The target is 4a-hydroxytetrahydrobiopterin dehydratase from Flavobacteriales: MNTHGLNKSLKNLKYNWKIIDNKIQIKVEFKDFVTAFEFMQEISKECIRINHHPNWTNSYNKLKISLFTHDLQKITDLDFKLAKIIDHKLSEYKI

The starting binder is a nanobody, numbered sequentially along its chain: QVQLVESGGGSVQAGGSLRLSCAASGYLGEFGAVAWFRQAPGKGDERVAVIYNNVEDTNYADSVKGRFTISQDNAKNTVYLQMNSLKPEDTALYYCASQDTDPEYVRFTNWGQGTQVTVSS

Computed backbone of the complex, before any changes:
């Protein structure tokens, strides 16, 4: 996916996802650890359903999520599908 | 330094309407989202309505769906909350908040002081 296609796909997302190291990334601050962990549990169910998983790091109430398709060594539509799922869930968590 | 100032609060009888305004000191297009929150006595904060600037989409708390409408006027750098069919349980301090478009971490970073809404039966 070229830079034009990536920028168009990014504009279809609710939150400010960035391209970092050829991955799409978001960093989120929740109110506390319990909320961040519950969010991760809910997203994990969707990851299993679509068979696509993030690289993510949680420190207390902060969560960094990076999406990339390793088999194809690039950002794909599947990464954006997961990003839309994450956007929807973030809105439900009042982020 | 961005500032948000609410106005339009007051007292109204149940069934009445009020329109709240949230004036921003900067351009509204520089926010990723703008939302209205409320805090009733002895309760935690509730996000009642939000606008996401990227997708021009809105979301509402179940408690206010069909009664409240959030809108944005970029020319006036103002976000509105139209509140119809008000109920005593809508009594709260209402305040607006915004998310920056390019934050290090996504969260509501700018908060107004609030405007009181009191709904009498």

The site on the target comprises a helix end and loop from Leu10 to Trp17, strand residues Lys18, Ile26 to Glu29 and Lys62, and Ser91, Lys94 and Ile95 at the C-terminal end. The binder's CDR2 faces the loop, its CDR3 runs along the strand, and its framework Arg47 meets the C-terminal end.

All structures and outcomes here come from a structural model, so they are plausible predictions that no experiment has checked. Each mutant is made from the best design so far, the incumbent, and compared with it. Mutations are always in the binder.

## Mutant 1: position 99

With glutamine 99 changed to valine, the binder is predicted to hold the target far more loosely. Gln99, in CDR3, only grazes the target's Tyr15 and Ile95, yet the mutant has no reliable pose. Such light contact does not explain the loss; perhaps the glutamine supports the loop's shape. The starting design remains the incumbent.

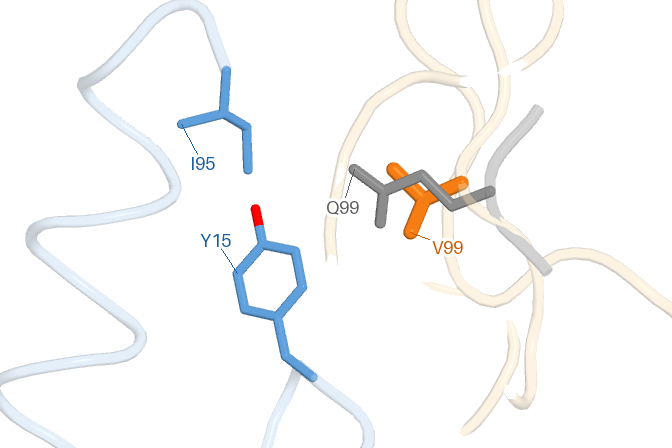
Glutamine 99 to valine near target Tyr15 and Ile95, with the old side chain gray, the new one orange and target residues blue. In every panel, a dashed line is a polar contact in that particular model; the text goes by what most predictions agree on, which may be fewer bonds.

## Mutant 2: positions 102 and 104

For aspartate 102 to tryptophan with glutamate 104 to glutamine, the computed verdict is neutral. Asp102 hydrogen bonds to the target's Asn16 and forms a salt bridge with Lys18, whereas tryptophan lies against Lys18, Ile20 and Lys27. Either residue at 104 just brushes the target's Lys27. New packing may offset the lost polar contacts, and neither mutation is kept.

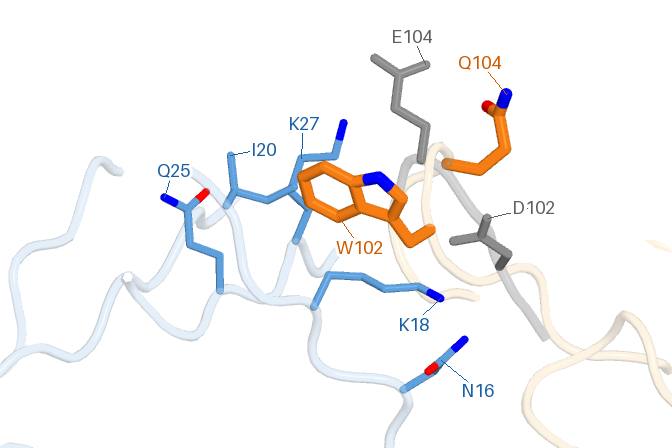
Aspartate 102 to tryptophan and glutamate 104 to glutamine, with target Asn16, Lys18, Ile20 and Lys27.

## Mutant 3: positions 105 and 107

After tyrosine 105 to phenylalanine and arginine 107 to serine, predicted binding is reduced. Phenylalanine keeps the tyrosine's packing against the target's Lys27, Val28 and Lys62 and adds Glu29. Serine, short and uncharged, cannot reproduce the arginine's salt bridge to that glutamate. This is a plausible cause, though the paired mutations cannot be separated. Both are dropped.

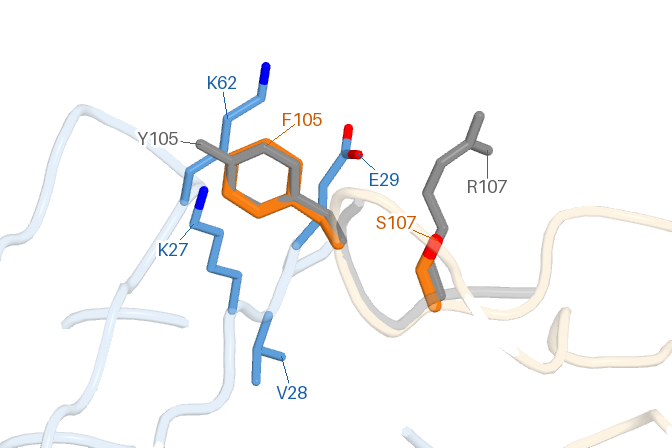
Tyrosine 105 to phenylalanine and arginine 107 to serine, with target Lys27, Val28, Glu29 and Lys62.

## Mutant 4: positions 55 and 106

Valine 55 to aspartate with valine 106 to arginine brings a large decrease in modelled binding. Val55 rests on the target's Asn12, Leu13 and Lys14. Val106 packs against the target's Tyr15 and Ile26 while its backbone pairs with Lys27 and Glu29. The mutant finds no dependable pose and is discarded. Burying a charge is costly, and either substitution could be responsible.

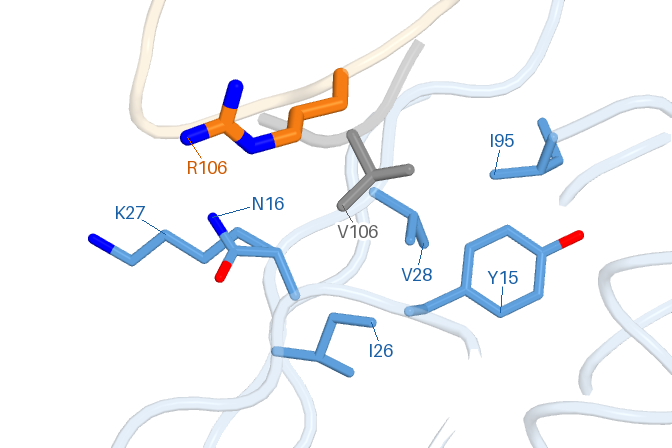
Valine 106 to arginine, with target Tyr15, Ile26, Lys27, Val28 and Ile95.

## Mutant 5: position 106

With valine 106 to glutamate, expected binding goes down. Glutamate preserves the backbone pairing, packs on the target's Ile26 and Val28 and hydrogen bonds to the Asn16 backbone, but loses Tyr15. The pose shifts, taking the binder's Arg47 away from the target's C-terminal end. A carboxylate seems ill suited to these nonpolar surroundings, and valine stays.

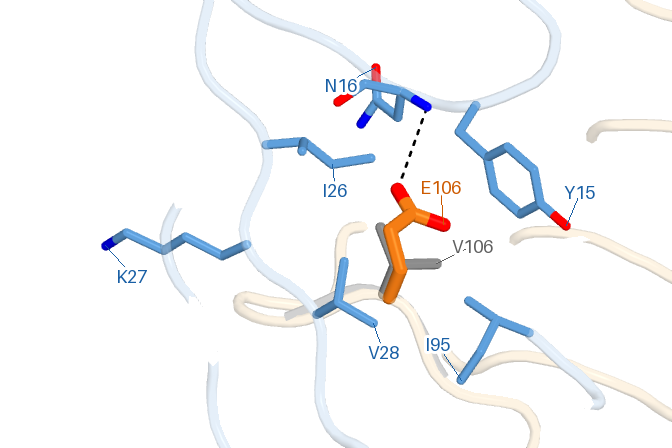
Valine 106 to glutamate, with target Tyr15, Asn16, Ile26 and Val28.

## Mutant 6: position 103

Proline 103 to alanine is predicted to help binding. Proline makes only glancing contact with the target's Asn16 and Lys18, and alanine only with Lys18. The binder's Asp102 even loses its salt bridge to that lysine, so the contacts do not account for the gain. Removing proline's backbone constraint may let CDR3 settle better. This mutant becomes the incumbent.

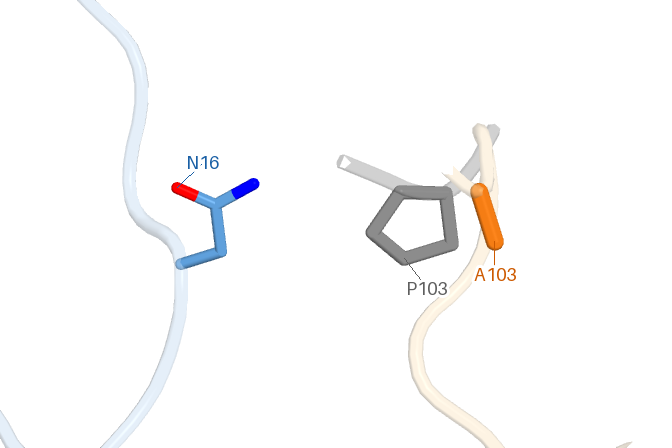
Proline 103 to alanine, beside target Asn16.

## Mutant 7: position 52

With tyrosine 52 changed to isoleucine, the binder is expected to bind much more weakly. Tyr52, in CDR2, lays its ring against the target's Lys14 and Tyr15 and hydrogen bonds to Ser91. Isoleucine yields no trustworthy pose and is not kept. It is hydrophobic, but its shorter, branched shape presumably cannot replace a flat ring.

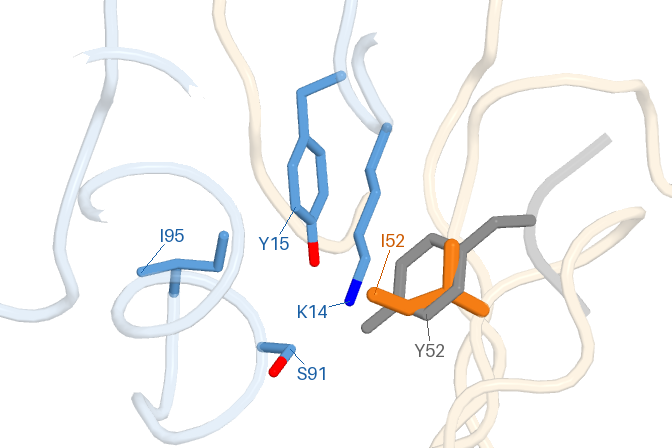
Tyrosine 52 to isoleucine, with target Lys14, Tyr15, Ser91 and Ile95.

## Mutant 8: position 52

For tyrosine 52 to glutamate, the prediction is strongly unfavorable. A carboxylate might in principle pair with the target's Lys14 or accept a hydrogen bond from Ser91, but no convincing pose emerges. A nearby opposite charge apparently cannot repay the loss of ring packing on Lys14 and Tyr15. Tyrosine stays.

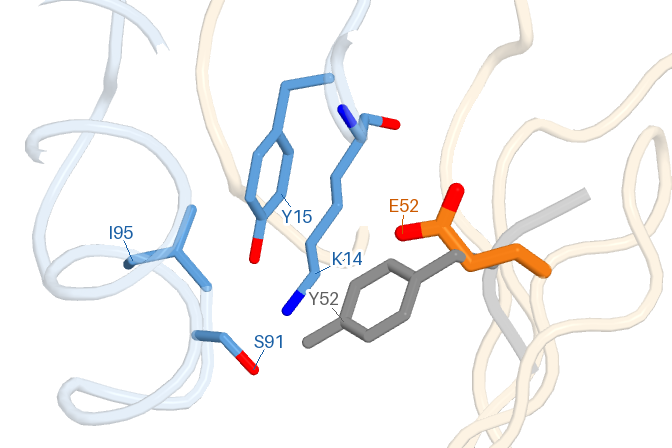
Tyrosine 52 to glutamate, laid onto the earlier design's pose, with target Lys14, Tyr15, Ser91 and Ile95.

## Mutant 9: position 55

After valine 55 to phenylalanine, modelled binding is weaker. Valine fits against the target's Asn12, Leu13 and Lys14, while the larger ring finds no lasting contact. The binder's Arg47 and Tyr52 also lose their hydrogen bonds to the target's Ser91. This spot seems to suit a compact side chain, and the incumbent stands.

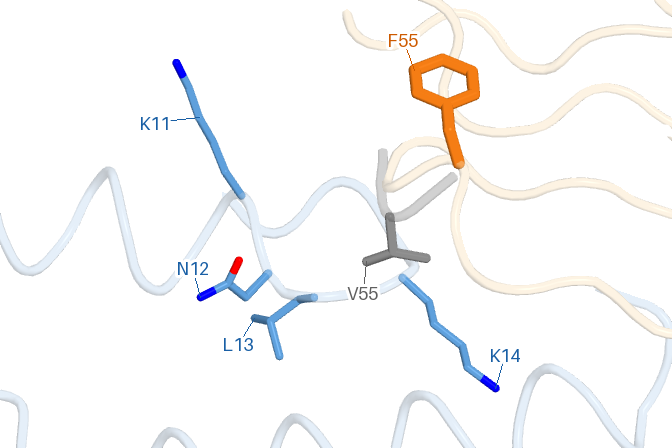
Valine 55 to phenylalanine, with target Asn12, Leu13 and Lys14.

## Mutant 10: position 104

Glutamate 104 to glycine produces a decrease in predicted binding. In the incumbent, Glu104 forms a salt bridge with the target's Lys27, which glycine scarcely reaches. The lost charge pair may matter, as may glycine's flexibility. The latter deserves weight because glutamine was tolerated here, albeit in a double mutant of a design without this bridge. Glutamate is retained.

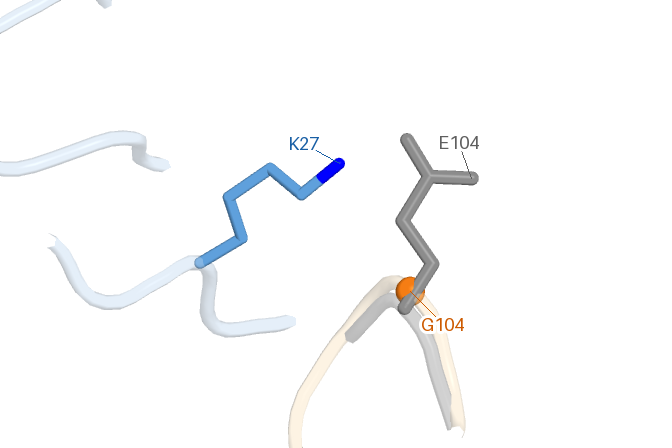
Glutamate 104 to glycine, beside target Lys27.

## Mutant 11: positions 54 and 57

With asparagine 54 to arginine and aspartate 57 to glutamate, expected binding goes up. Asn54 makes a hydrogen bond to the backbone of the target's Leu13. Arginine instead stretches along the target's Lys14, Tyr15 and Asn16, bonding to the Tyr15 backbone and to Asn16. Its long chain and many donors suit a loop with exposed carbonyls. Asp57 has no stable contact in the incumbent, and glutamate just reaches the target's Lys14. The contacts point toward arginine, but neither mutation is tested alone. Both enter the new incumbent.

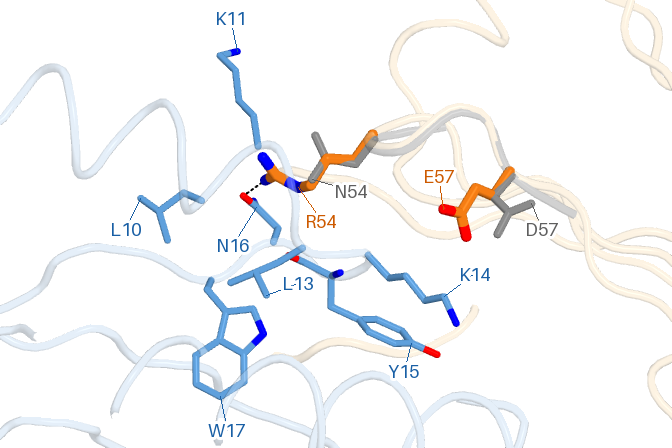
Asparagine 54 to arginine and aspartate 57 to glutamate, with the target loop including Leu13, Lys14, Tyr15 and Asn16.

## Mutant 12: position 33

Alanine 33 to glutamine helps binding in the model. Alanine, in CDR1, makes no consistent contact, whereas the longer glutamine hydrogen bonds to the backbone of the target's Ile95. The binder's Arg47 gives up its own bond to that backbone, and Tyr52 loses one to the target's Tyr15. The exchange appears worthwhile, and Gln33 is carried forward.

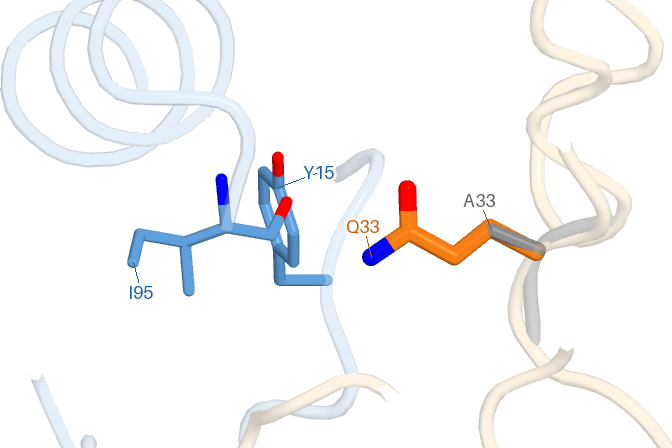
Alanine 33 to glutamine, with target Tyr15 and Ile95.

## Mutant 13: position 52

With tyrosine 52 changed to phenylalanine, the binder is predicted to bind about as well as the incumbent. The ring still packs on the target's Lys14 and Tyr15, and only the hydrogen bond to Ser91 disappears. This suggests that the ring matters more than the hydroxyl. With nothing gained, tyrosine remains.

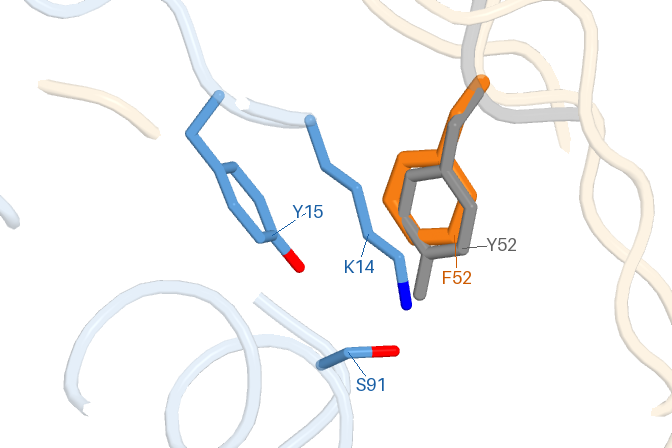
Tyrosine 52 to phenylalanine, with target Lys14, Tyr15 and Ser91.

## Mutant 14: position 52

For tyrosine 52 to glutamate, now on the current incumbent, the computed verdict is strongly unfavorable. Once more the model cannot place the binder reliably. The mutations acquired at 33, 54 and 57 evidently do not compensate for removing the ring from the target's Lys14 and Tyr15. The mutant is set aside.

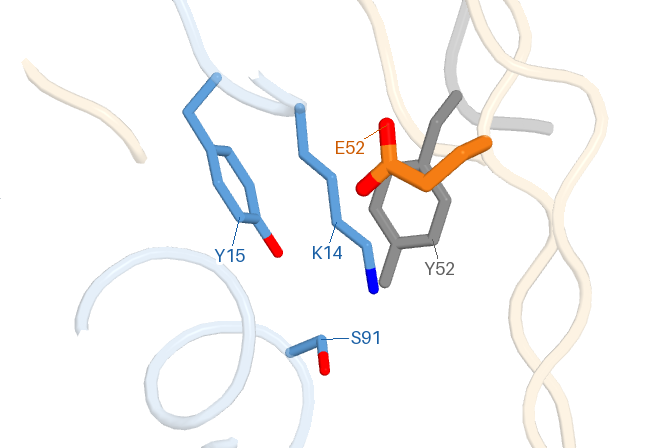
Tyrosine 52 to glutamate, with target Lys14, Tyr15 and Ser91.

## Mutant 15: position 52

After tyrosine 52 to arginine, predicted binding is reduced. Arginine packs against the target's Tyr15 and Ser91 and hydrogen bonds to both, but puts a positive charge beside Lys14. The binder's Arg54 also loses its bond to the target's Asn16. The flat guanidinium may partly imitate a ring, with repulsion as the price. Tyrosine is kept.

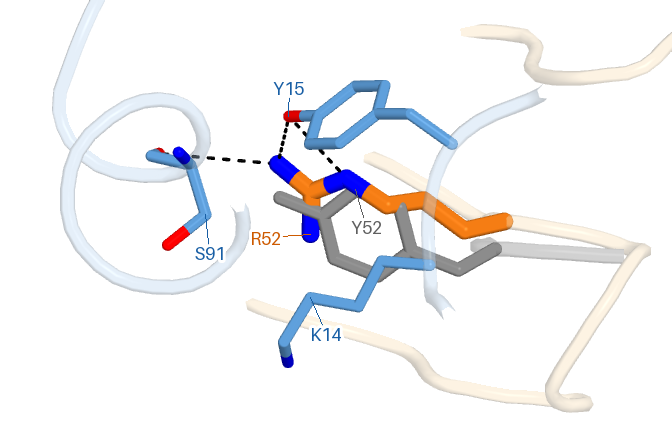
Tyrosine 52 to arginine, with target Lys14, Tyr15 and Ser91.

## Mutant 16: position 106

Valine 106 to leucine gives a decrease in computed binding. Leucine keeps the backbone pairing and the packing on the target's Tyr15 and Val28, but trades Ile26 for Ile95. The binder's Tyr52 loses its bond to the target's Ser91. Valine, which stays, probably fits better, and its beta branching favors an extended backbone.

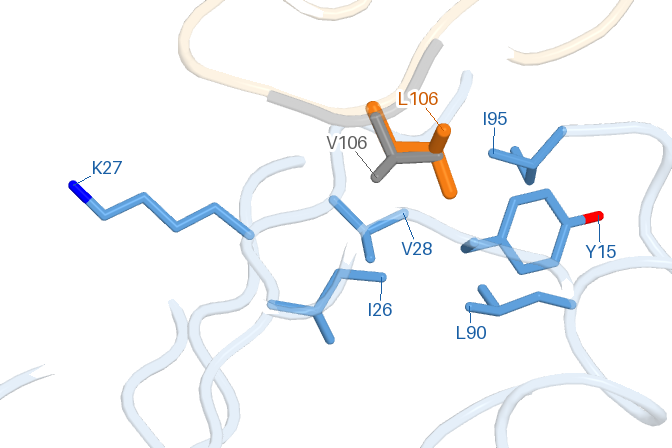
Valine 106 to leucine, with target Tyr15, Ile26, Val28 and Ile95.

## Mutant 17: position 108

With phenylalanine 108 to tryptophan, modelled binding goes up. Phenylalanine, in CDR3, only skims the target's Lys94 and Ile95. The larger indole packs against Ile95 and hydrogen bonds to the Lys94 backbone, offering an NH that phenylalanine lacks. Extra reach and a donor together plausibly explain the gain. This mutant becomes the incumbent.

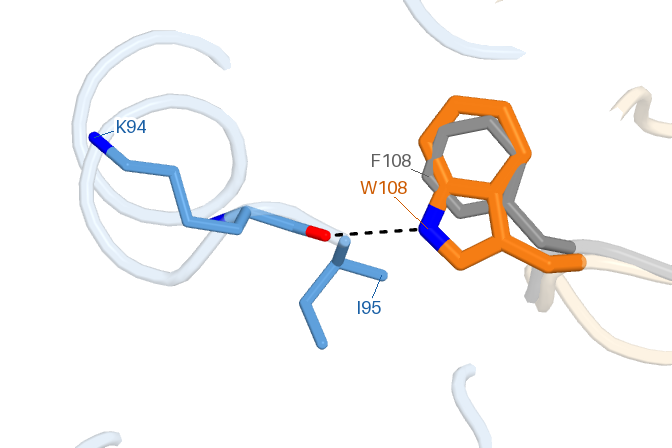
Phenylalanine 108 to tryptophan, with target Lys94 and Ile95.

## Mutant 18: position 106

Valine 106 to tryptophan is expected to hurt binding. Like leucine, tryptophan preserves the backbone pairing but exchanges the target's Ile26 for Ile95. The binder's Gln33 loses its bond to the Ile95 backbone, and Arg54 no longer packs on the target's Lys14. Added bulk seems to disturb neighboring contacts, so valine is retained.

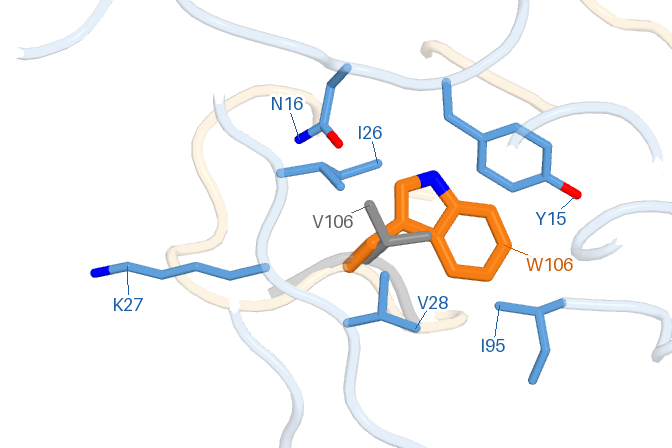
Valine 106 to tryptophan, with target Tyr15, Ile26, Val28 and Ile95.

## Mutant 19: position 57

With glutamate 57 changed to proline, the binder is predicted to bind far more loosely. The incumbent's Glu57 forms a salt bridge with the target's Lys14, while proline makes no persistent contact. The binder's Tyr52 also stops packing on the target's Tyr15. Since an earlier incumbent managed without this bridge, proline probably distorts CDR2 as well as removing a charge. Glutamate stays.

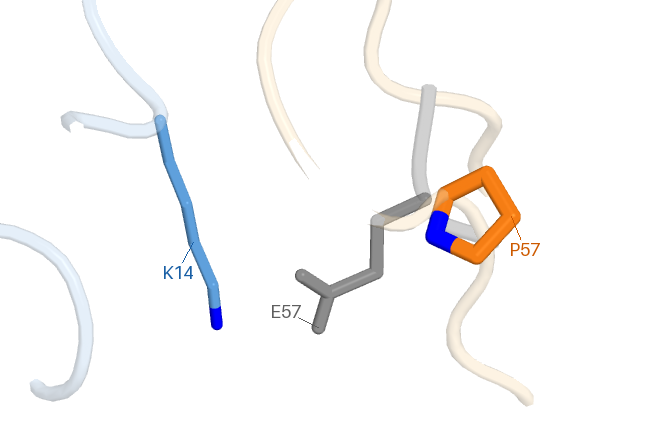
Glutamate 57 to proline, beside target Lys14.

## The final design

The best design overall is mutant 17: QVQLVESGGGSVQAGGSLRLSCAASGYLGEFGQVAWFRQAPGKGDERVAVIYNRVEETNYADSVKGRFTISQDNAKNTVYLQMNSLKPEDTALYYCASQDTDAEYVRWTNWGQGTQVTVSS

It carries alanine 33 to glutamine, asparagine 54 to arginine, aspartate 57 to glutamate, proline 103 to alanine and phenylalanine 108 to tryptophan. It is predicted to bind far better than the starting design, and its interface is modelled with confidence.

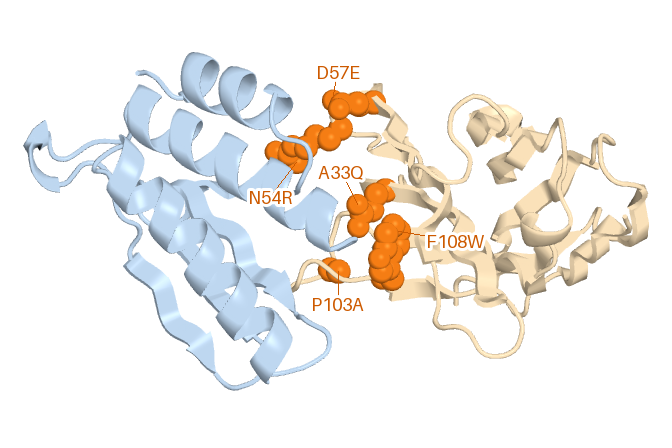
The final complex, with the target pale blue, the binder pale orange and side chains that differ from the start as orange spheres.

## What this target wants

The predictions favor two packing anchors near the target's Tyr15. One is an aromatic ring at binder position 52, either tyrosine or phenylalanine. The other is valine at 106, which rests on the target's Tyr15, Ile26 and Val28 while its backbone pairs with Lys27 and Glu29. A compact valine is also preferred at 55.

Around these, the model favors donors that reach the target's backbone: Gln33 and Trp108 at the C-terminal end, and Arg54, which in the final design bonds to Leu10, Leu13, Tyr15 and Trp17. The favored design also pairs charges, with binder Glu57, Glu104 and Arg107 facing target Lys14, Lys27 and Glu29, though their separate contributions are uncertain. Glutamine at 99 and alanine at 103 are preferred for reasons the contacts leave open.

The predictions argue against charge at either anchor, isoleucine at 52, extra bulk at 55 or 106, proline at 57 and glycine at 104.